A glutamate on one helix of a putative helix-turn-helix protein from Bacillus stood out at this site, with both CDR1 and CDR2 of the starting nanobody gathered around it. All structures and binding changes described here were computed, not measured.

Target: MQKLDLVFIKNRRIELKISQRDLAIKLGLKTGSSYLKYEQGVYAFKADQLPTLAQHLKCKITDFFAENVSDLETNSA

Starting nanobody: QVQLVESGGGLVQPGGSLRLSCAASGFRFRHYFMTWVRQAPGKGPEWIAVIGLEFIIDRTDSTKGRFTISRDNAKNTLYLQMTSLKPEDTALYYCAKIYLSDEGMVIDYRGPGTQVTVSS

Folding the sequences together gives this model.
Amino acid sequence: MQKLDLVFIKNRRIELKISQRDLAIKLGLKTGSSYLKYEQGVYAFKADQLPTLAQHLKCKITDFFAENVSDLETNSA
Amino acid sequence: QVQLVESGGGLVQPGGSLRLSCAASGFRFRHYFMTWVRQAPGKGPEWIAVIGLEFIIDRTDSTKGRFTISRDNAKNTLYLQMTSLKPEDTALYYCAKIYLSDEGMVIDYRGPGTQVTVSS
């Protein structure tokens, strides 16, 4: 199974001009700083958070997952 | 590994049109902001336009709306449609992958570029 793409989540949020605080509220988190830890990979997003996240990022849950891109284990540049 | 390969440049008369393409591989193209940059000999690089995952983010006033950035995420390809070309548009045009940092947009990787020459 593919890993959750935190780069996509960050870049989509920024593209839509949604603040970290706004998403923290939608996900039931206390602060924008708490949300940032999820975006940085310090905390793992839970499966039950993904539908809400996709709704507010105006995308599909499948968009959160990498396809066959080599920027994970096989990056050499 | 990340690769960006531009094509579609060449010699064109003033007033002409060109469509540049940038084929991307080695990264999740649809997940990154992308940009076109041009550089004339002896001059610094000039950002032309920036496109996000779906929407155009910004574009330079210097081309006065003659150039349009677009992308096809299914084909992992970035485009620059250029119209009403002028001799001052002569430059090396390259595409670049952006990541967002605390300091703003940063070019992560760039291609070797494609030459556009507009001569009267």

Numbering is sequential along each chain. That glutamate, target Glu15, met the nanobody's Phe33, Leu53, Glu54, Phe55 and Ile57. CDR1 also reached target Asp5, Val7, Phe8 and Asp63, while CDR3 lay against target Lys10, Asn11 and Ile14. Every substitution was in the nanobody.

The first mutant, with serine in place of Arg28 and tryptophan in place of Leu100, was predicted to be tolerated, without gain. In CDR1, Ser28 gave up a salt bridge to target Asp5 and contact with Leu72. In CDR3, Trp100 kept the backbone hydrogen bond to target Lys10 and contact with Ile14, but left Asn11. The starting design remained the running best.

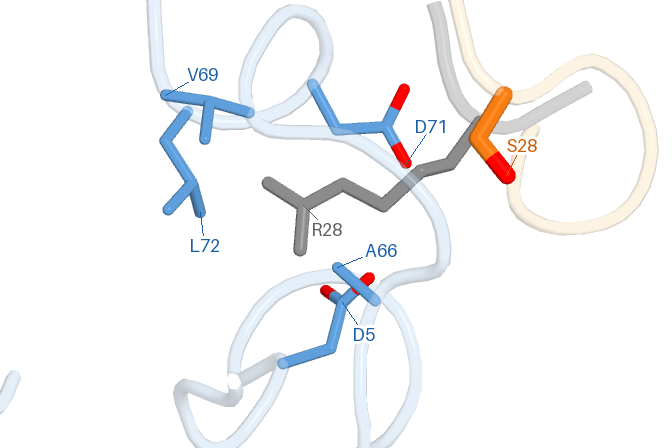
Serine (orange) in place of Arg28 (gray), with target residues including Asp5 and Leu72 in blue. Only one of the repeated predictions is pictured each time, with dashes for its possible hydrogen bonds; the description keeps to bonds found in a majority of the models.

Glutamine in place of Arg30, proline in place of Ile57 and arginine in place of Tyr109 made a poorer predicted binder. No reliable pose emerged, so any explanation is inference: glutamine lacks the charge that paired Arg30 with target Asp63, and proline may have distorted CDR2 beside target Glu15.

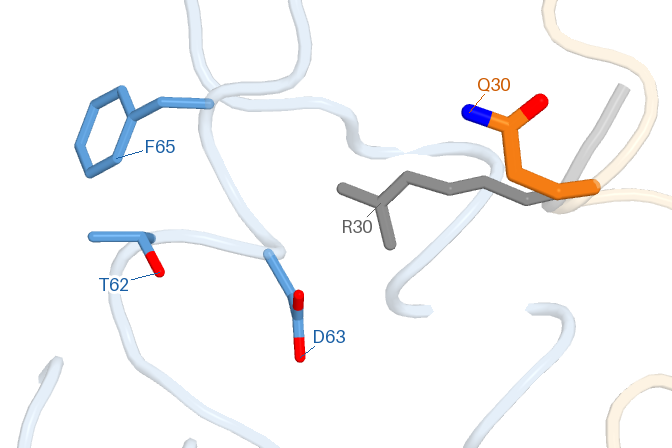
Glutamine in place of Arg30, with target Thr62, Asp63 and Phe65.

Tryptophan in place of Phe33, glutamate in place of Ile57 and valine in place of Leu100 were favored by the calculation. Trp33 still covered target Asn11, Ile14 and Glu15, and added a hydrogen bond to the Asn11 backbone, which a phenyl ring cannot donate. Glu57 formed a salt bridge with target Lys17, despite lying near the like-charged Glu15. Val100 kept leucine's contacts, and the unchanged Asp102 gained a salt bridge to target Arg13 and a hydrogen bond to Gln20. The credit could not be divided, and all three substitutions entered the running best.

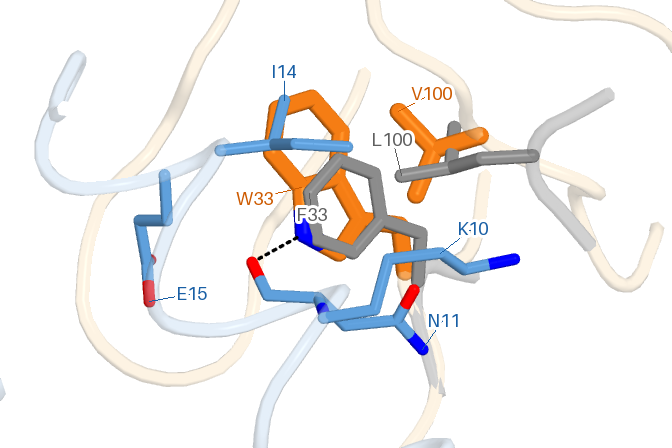
Tryptophan in place of Phe33 and valine in place of Leu100, with target Lys10, Asn11, Ile14 and Glu15.

A mutant with aspartate in place of Gly52, isoleucine in place of Glu57 and glutamate in place of Asp102 was predicted to bind more weakly. Asp52 paired with target Arg12, but the links to target Lys17, Arg13 and Gln20 disappeared, and the longer Glu102 rested on target Ile14. The nanobody shifted, and its His31 lost hydrogen bonds to target Asp5 and Asn11. The losses apparently outweighed the new contacts.

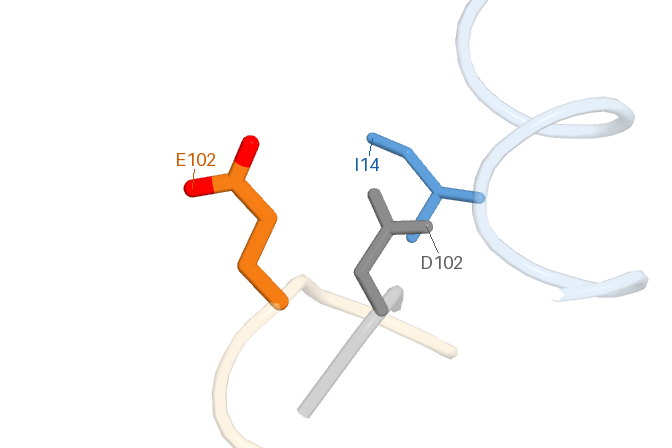
Glutamate in place of Asp102 near target Ile14, with the old binder laid onto the new pose.

Threonine in place of Arg28 and tryptophan in place of Tyr32 were computed to be favorable. Thr28 traded the salt bridge with target Asp5 for contact with Glu67 and a hydrogen bond to its backbone. Trp32 lay on target Val7 as tyrosine had, perhaps covering it more fully. Nearby, the nanobody's Arg30 gained a hydrogen bond to the backbone of target Phe65, while Trp33 switched its hydrogen bond from target Asn11 to Glu15. Both substitutions were carried forward.

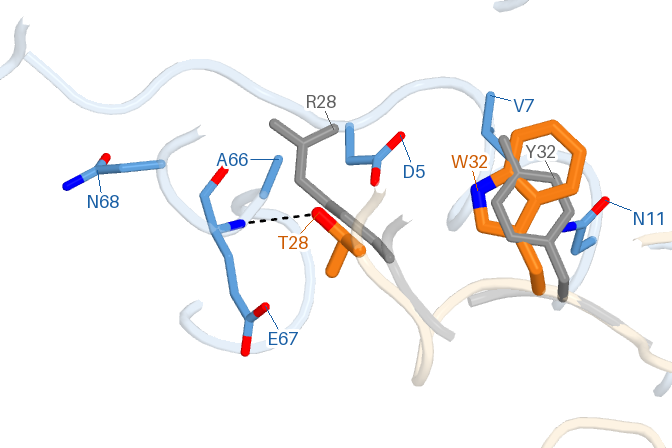
Threonine in place of Arg28 and tryptophan in place of Tyr32, with target Asp5, Val7 and Glu67.

Threonine in place of Phe27, isoleucine in place of Gly52 and arginine in place of Glu54 were strongly disfavored by the calculation. The complex could not be modelled with confidence. Glu54 had paired with target Arg12, so reversing its charge plausibly brought repulsion, and isoleucine may have crowded target Glu15.

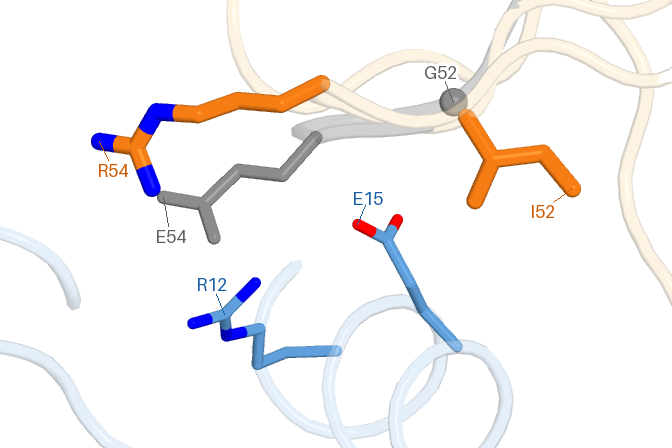
Arginine in place of Glu54 and isoleucine in place of Gly52, laid onto the earlier pose by target Arg12 and Glu15.

Tyrosine in place of Phe27, glutamate in place of Trp33 and aspartate in place of Leu53 gave a much poorer predicted binder. Its placement was uncertain. Trp33 and Leu53 had between them covered target Phe8, Ile14 and Glu15, and carboxylates would probably suit neither those nonpolar side chains nor the glutamate's charge.

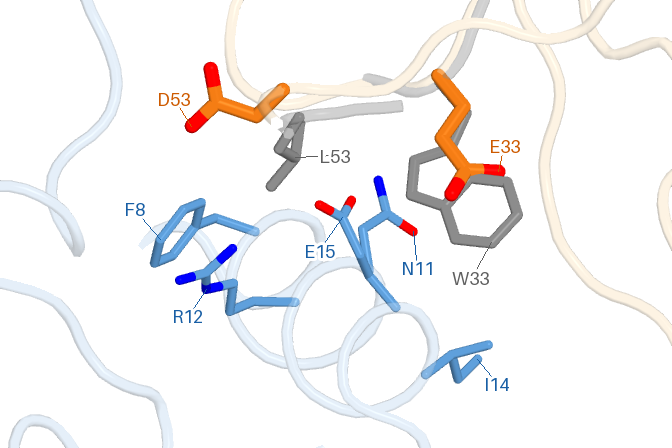
Aspartate in place of Leu53 and glutamate in place of Trp33, laid onto the earlier pose by target Phe8, Ile14 and Glu15.

Phenylalanine in place of Trp32, tryptophan in place of Phe55 and tyrosine in place of Asp102 were predicted to be very damaging. There was no trustworthy pose to inspect. Tyrosine could not have kept aspartate's salt bridge to target Arg13, though the altered rings facing target Val7 and Glu15 may also have mattered.

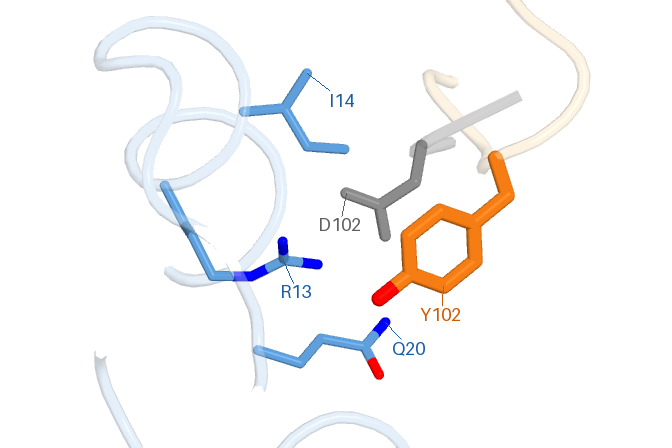
Tyrosine in place of Asp102, laid onto the earlier pose by target Arg13, Ile14 and Gln20.

With glycine in place of Asp58, aspartate in place of Tyr99 and serine in place of Gly104, the nanobody was predicted to bind more tightly. Tyr99 in CDR3 had only grazed target Lys10, whereas Asp99 formed a salt bridge with it. That is the likeliest explanation, although Gly58 and Ser104, neither in lasting contact with the target, could have influenced their loops. Trp33 also regained its hydrogen bond to target Asn11, and Phe55 its backbone bond to target Glu15. This mutant became the running best.

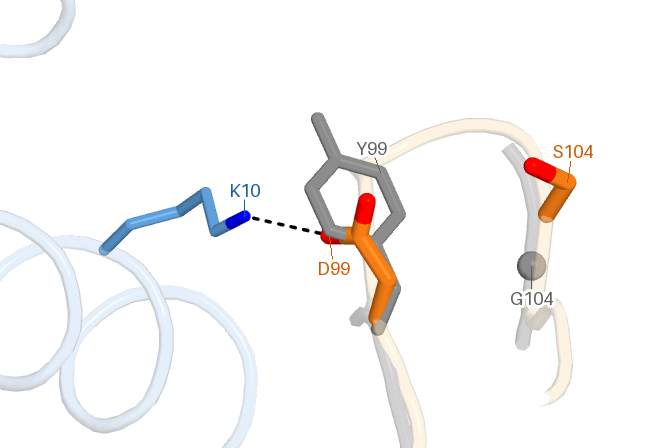
Aspartate in place of Tyr99 and serine in place of Gly104, with target Lys10.

Asparagine in place of Trp32, arginine in place of Phe55 and isoleucine in place of Val100 were computed to be highly unfavorable. The small, polar Asn32 scarcely reached target Val7, while Arg55 and Ile100 preserved their predecessors' contacts. Uncovering the valine may have been costly, but Trp33 also lost its hydrogen bond to target Asn11, and Glu57 its salt bridge to target Lys17.

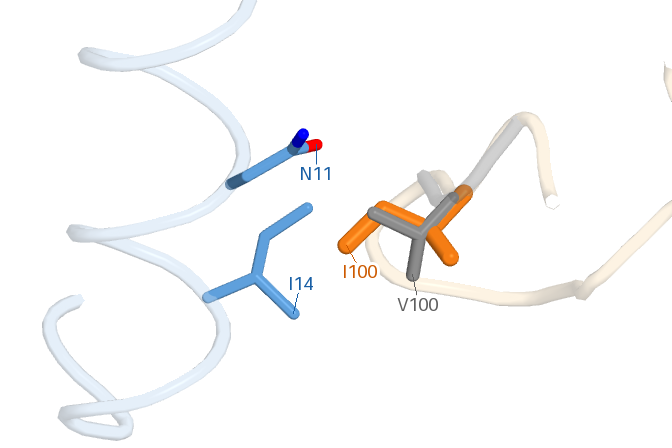
Isoleucine in place of Val100, with target Asn11 and Ile14.

A CDR1 mutant with threonine in place of Phe27, serine in place of Thr28 and histidine in place of Arg30 was predicted to bind far more weakly. It found no convincing pose. Thr28 had by then settled against target Ala66, and histidine may have been too short to reach the backbone of target Phe65. Phe27 had no stable target contact but might have supported the loop.

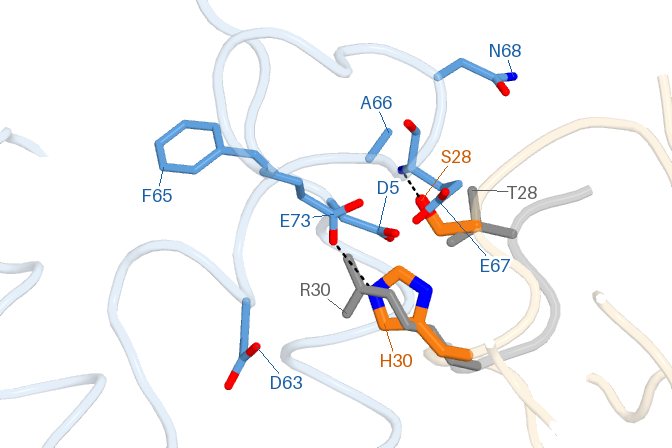
Serine in place of Thr28 and histidine in place of Arg30, with target Asp63, Phe65, Ala66 and Glu67.

The calculation disfavored nothing by position alone in the next combination, valine in place of His31, phenylalanine in place of Trp32 and tyrosine in place of Glu54, but together they made a poorer predicted binder. Val31 touched target Val7 and Phe8 without histidine's hydrogen bonds to target Asp5 and the Asp63 backbone. Tyr54 lay against target Arg12 with no salt bridge, Phe32 stayed on target Val7, and the pose moved. Packing seemed a poor exchange for those polar links.

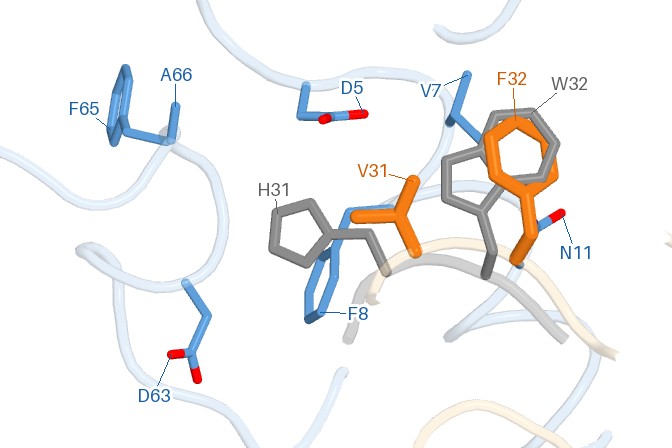
Valine in place of His31 and phenylalanine in place of Trp32, with target Asp5, Val7, Phe8 and Asp63.

Tyrosine in place of Arg30 and arginine in place of Asp99 were predicted to be severely damaging. Tyr30 exchanged the hydrogen bond to target Phe65 for one to Asp63. Arg99 lost the salt bridge to target Lys10 and found no other steady partner, as might be expected of a positive charge beside a lysine. Either substitution could have contributed.

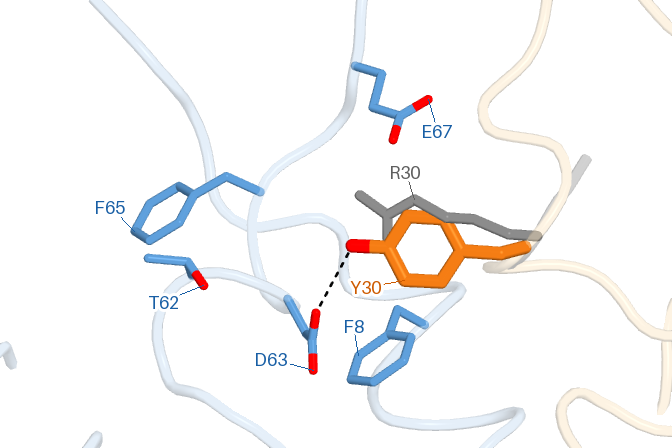
Tyrosine in place of Arg30, with target Phe8, Asp63 and Phe65.

Isoleucine in place of Gly26, arginine in place of Phe27 and aspartate in place of Glu54 produced a far poorer predicted binder. Ile26 made no lasting contact, and Arg27 only brushed target Asn68 and Asp71. Asp54 still paired with target Arg12 but sat near the charge of Glu15. In CDR1, Arg30 and Trp33 lost their hydrogen bonds and Trp32 left target Val7, suggesting that the loop had been disturbed.

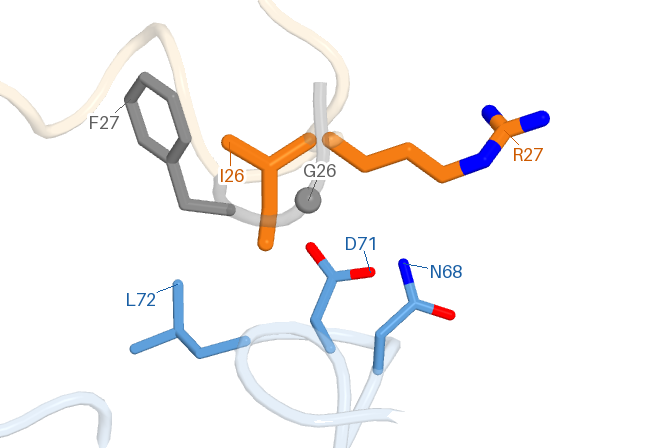
Arginine in place of Phe27 and isoleucine in place of Gly26 near target Asn68, Asp71 and Leu72, with the old binder laid onto the new pose.

Serine in place of Trp33, arginine in place of Gly52 and asparagine in place of Asp102 were heavily disfavored by the calculation. No dependable complex resulted. Serine was presumably too small to cover the helix as tryptophan had, asparagine lacked the charge to pair with target Arg13, and Arg52 may have been repelled by target Arg12.

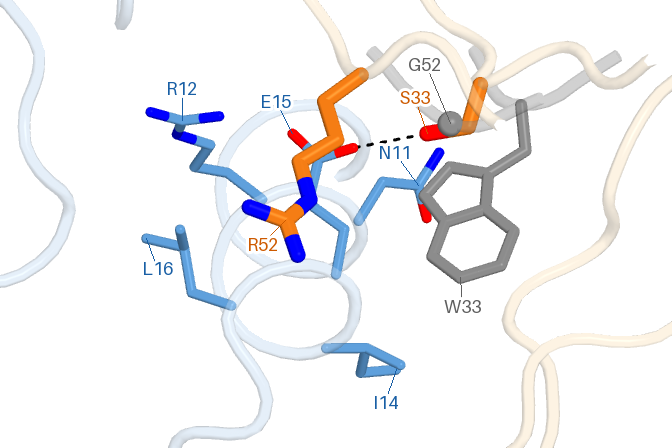
Serine in place of Trp33 and arginine in place of Gly52, with target Asn11, Arg12, Ile14 and Glu15.

Isoleucine in place of Phe55 and threonine in place of Ser101 were computed to be about neutral. Ile55 kept both the packing and the backbone hydrogen bond with target Glu15, suggesting that a ring was not essential there. Thr101, like serine, only skimmed target Ile14. Leu53 and Val100 each lost some packing, and the running best stood.

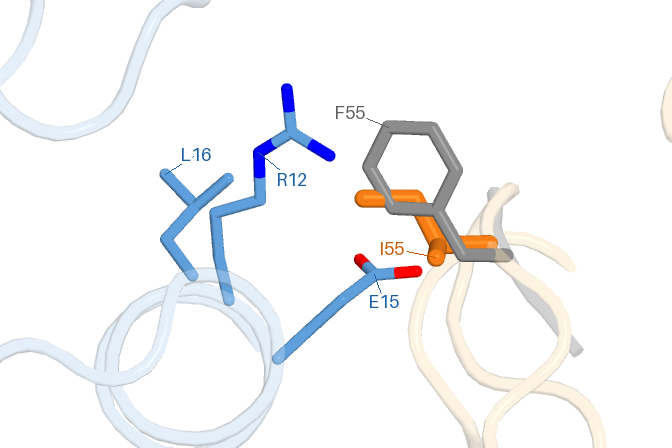
Isoleucine in place of Phe55, with target Arg12, Glu15 and Leu16.

With histidine in place of Trp33, glutamine in place of Asp99 and tryptophan in place of Val100, the nanobody was predicted to bind much more weakly. Its position on the target was unresolved. Trp100 had been tolerated in the first mutant, albeit in another background, so suspicion fell more on the smaller ring at 33 and the missing charge opposite target Lys10.

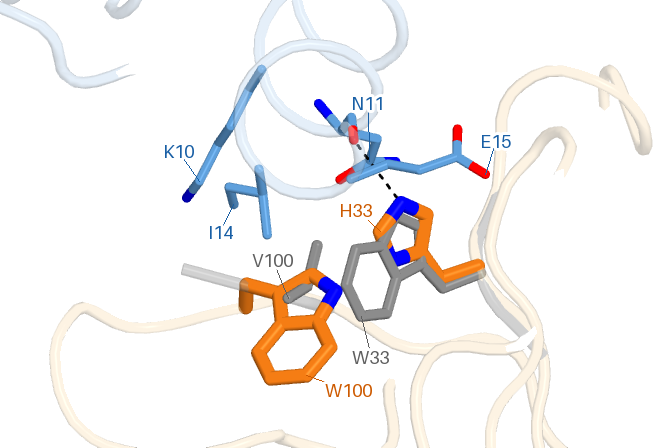
Histidine in place of Trp33 and tryptophan in place of Val100, with target Lys10, Asn11, Ile14 and Glu15.

The best design overall was the ninth mutant, which had accumulated Thr28, Trp32, Trp33, Glu57, Gly58, Asp99, Val100 and Ser104. It was a far better predicted binder than the start, with an interface modelled at moderate confidence.

Final nanobody: QVQLVESGGGLVQPGGSLRLSCAASGFTFRHWWMTWVRQAPGKGPEWIAVIGLEFIEGRTDSTKGRFTISRDNAKNTLYLQMTSLKPEDTALYYCAKIDVSDESMVIDYRGPGTQVTVSS

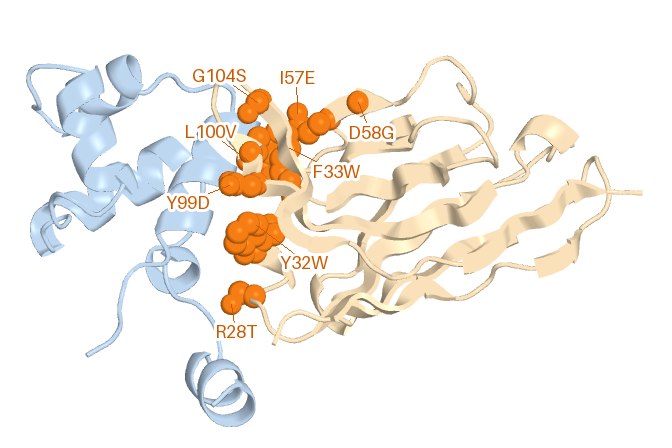
The whole final complex, with the target pale blue, the nanobody pale orange and side chains that differ from the start as orange spheres.

Against this target, the predictions favored a nonpolar core on the binder: Trp32 on target Val7, Trp33 across target Asn11, Ile14 and Glu15, and Leu53 against target Phe8. Positions 55 and 100 bonded through the backbone and seemed more open to other hydrophobic side chains. Around that core, the predictions favored acids facing the target's basic residues, pairing Glu54 with target Arg12, Glu57 with target Lys17, Asp99 with target Lys10 and Asp102 with target Arg13. In CDR1 they favored hydrogen-bonding side chains, with Arg30 reaching the backbone of target Phe65 and His31 reaching target Asp5. Because substitutions always came in groups, each preference is an inference. On that footing, the things to avoid were neutralizing or reversing the acids, placing small or charged residues at 32, 33 or 53, enlarging Gly52, and replacing Phe27, Arg30 or His31.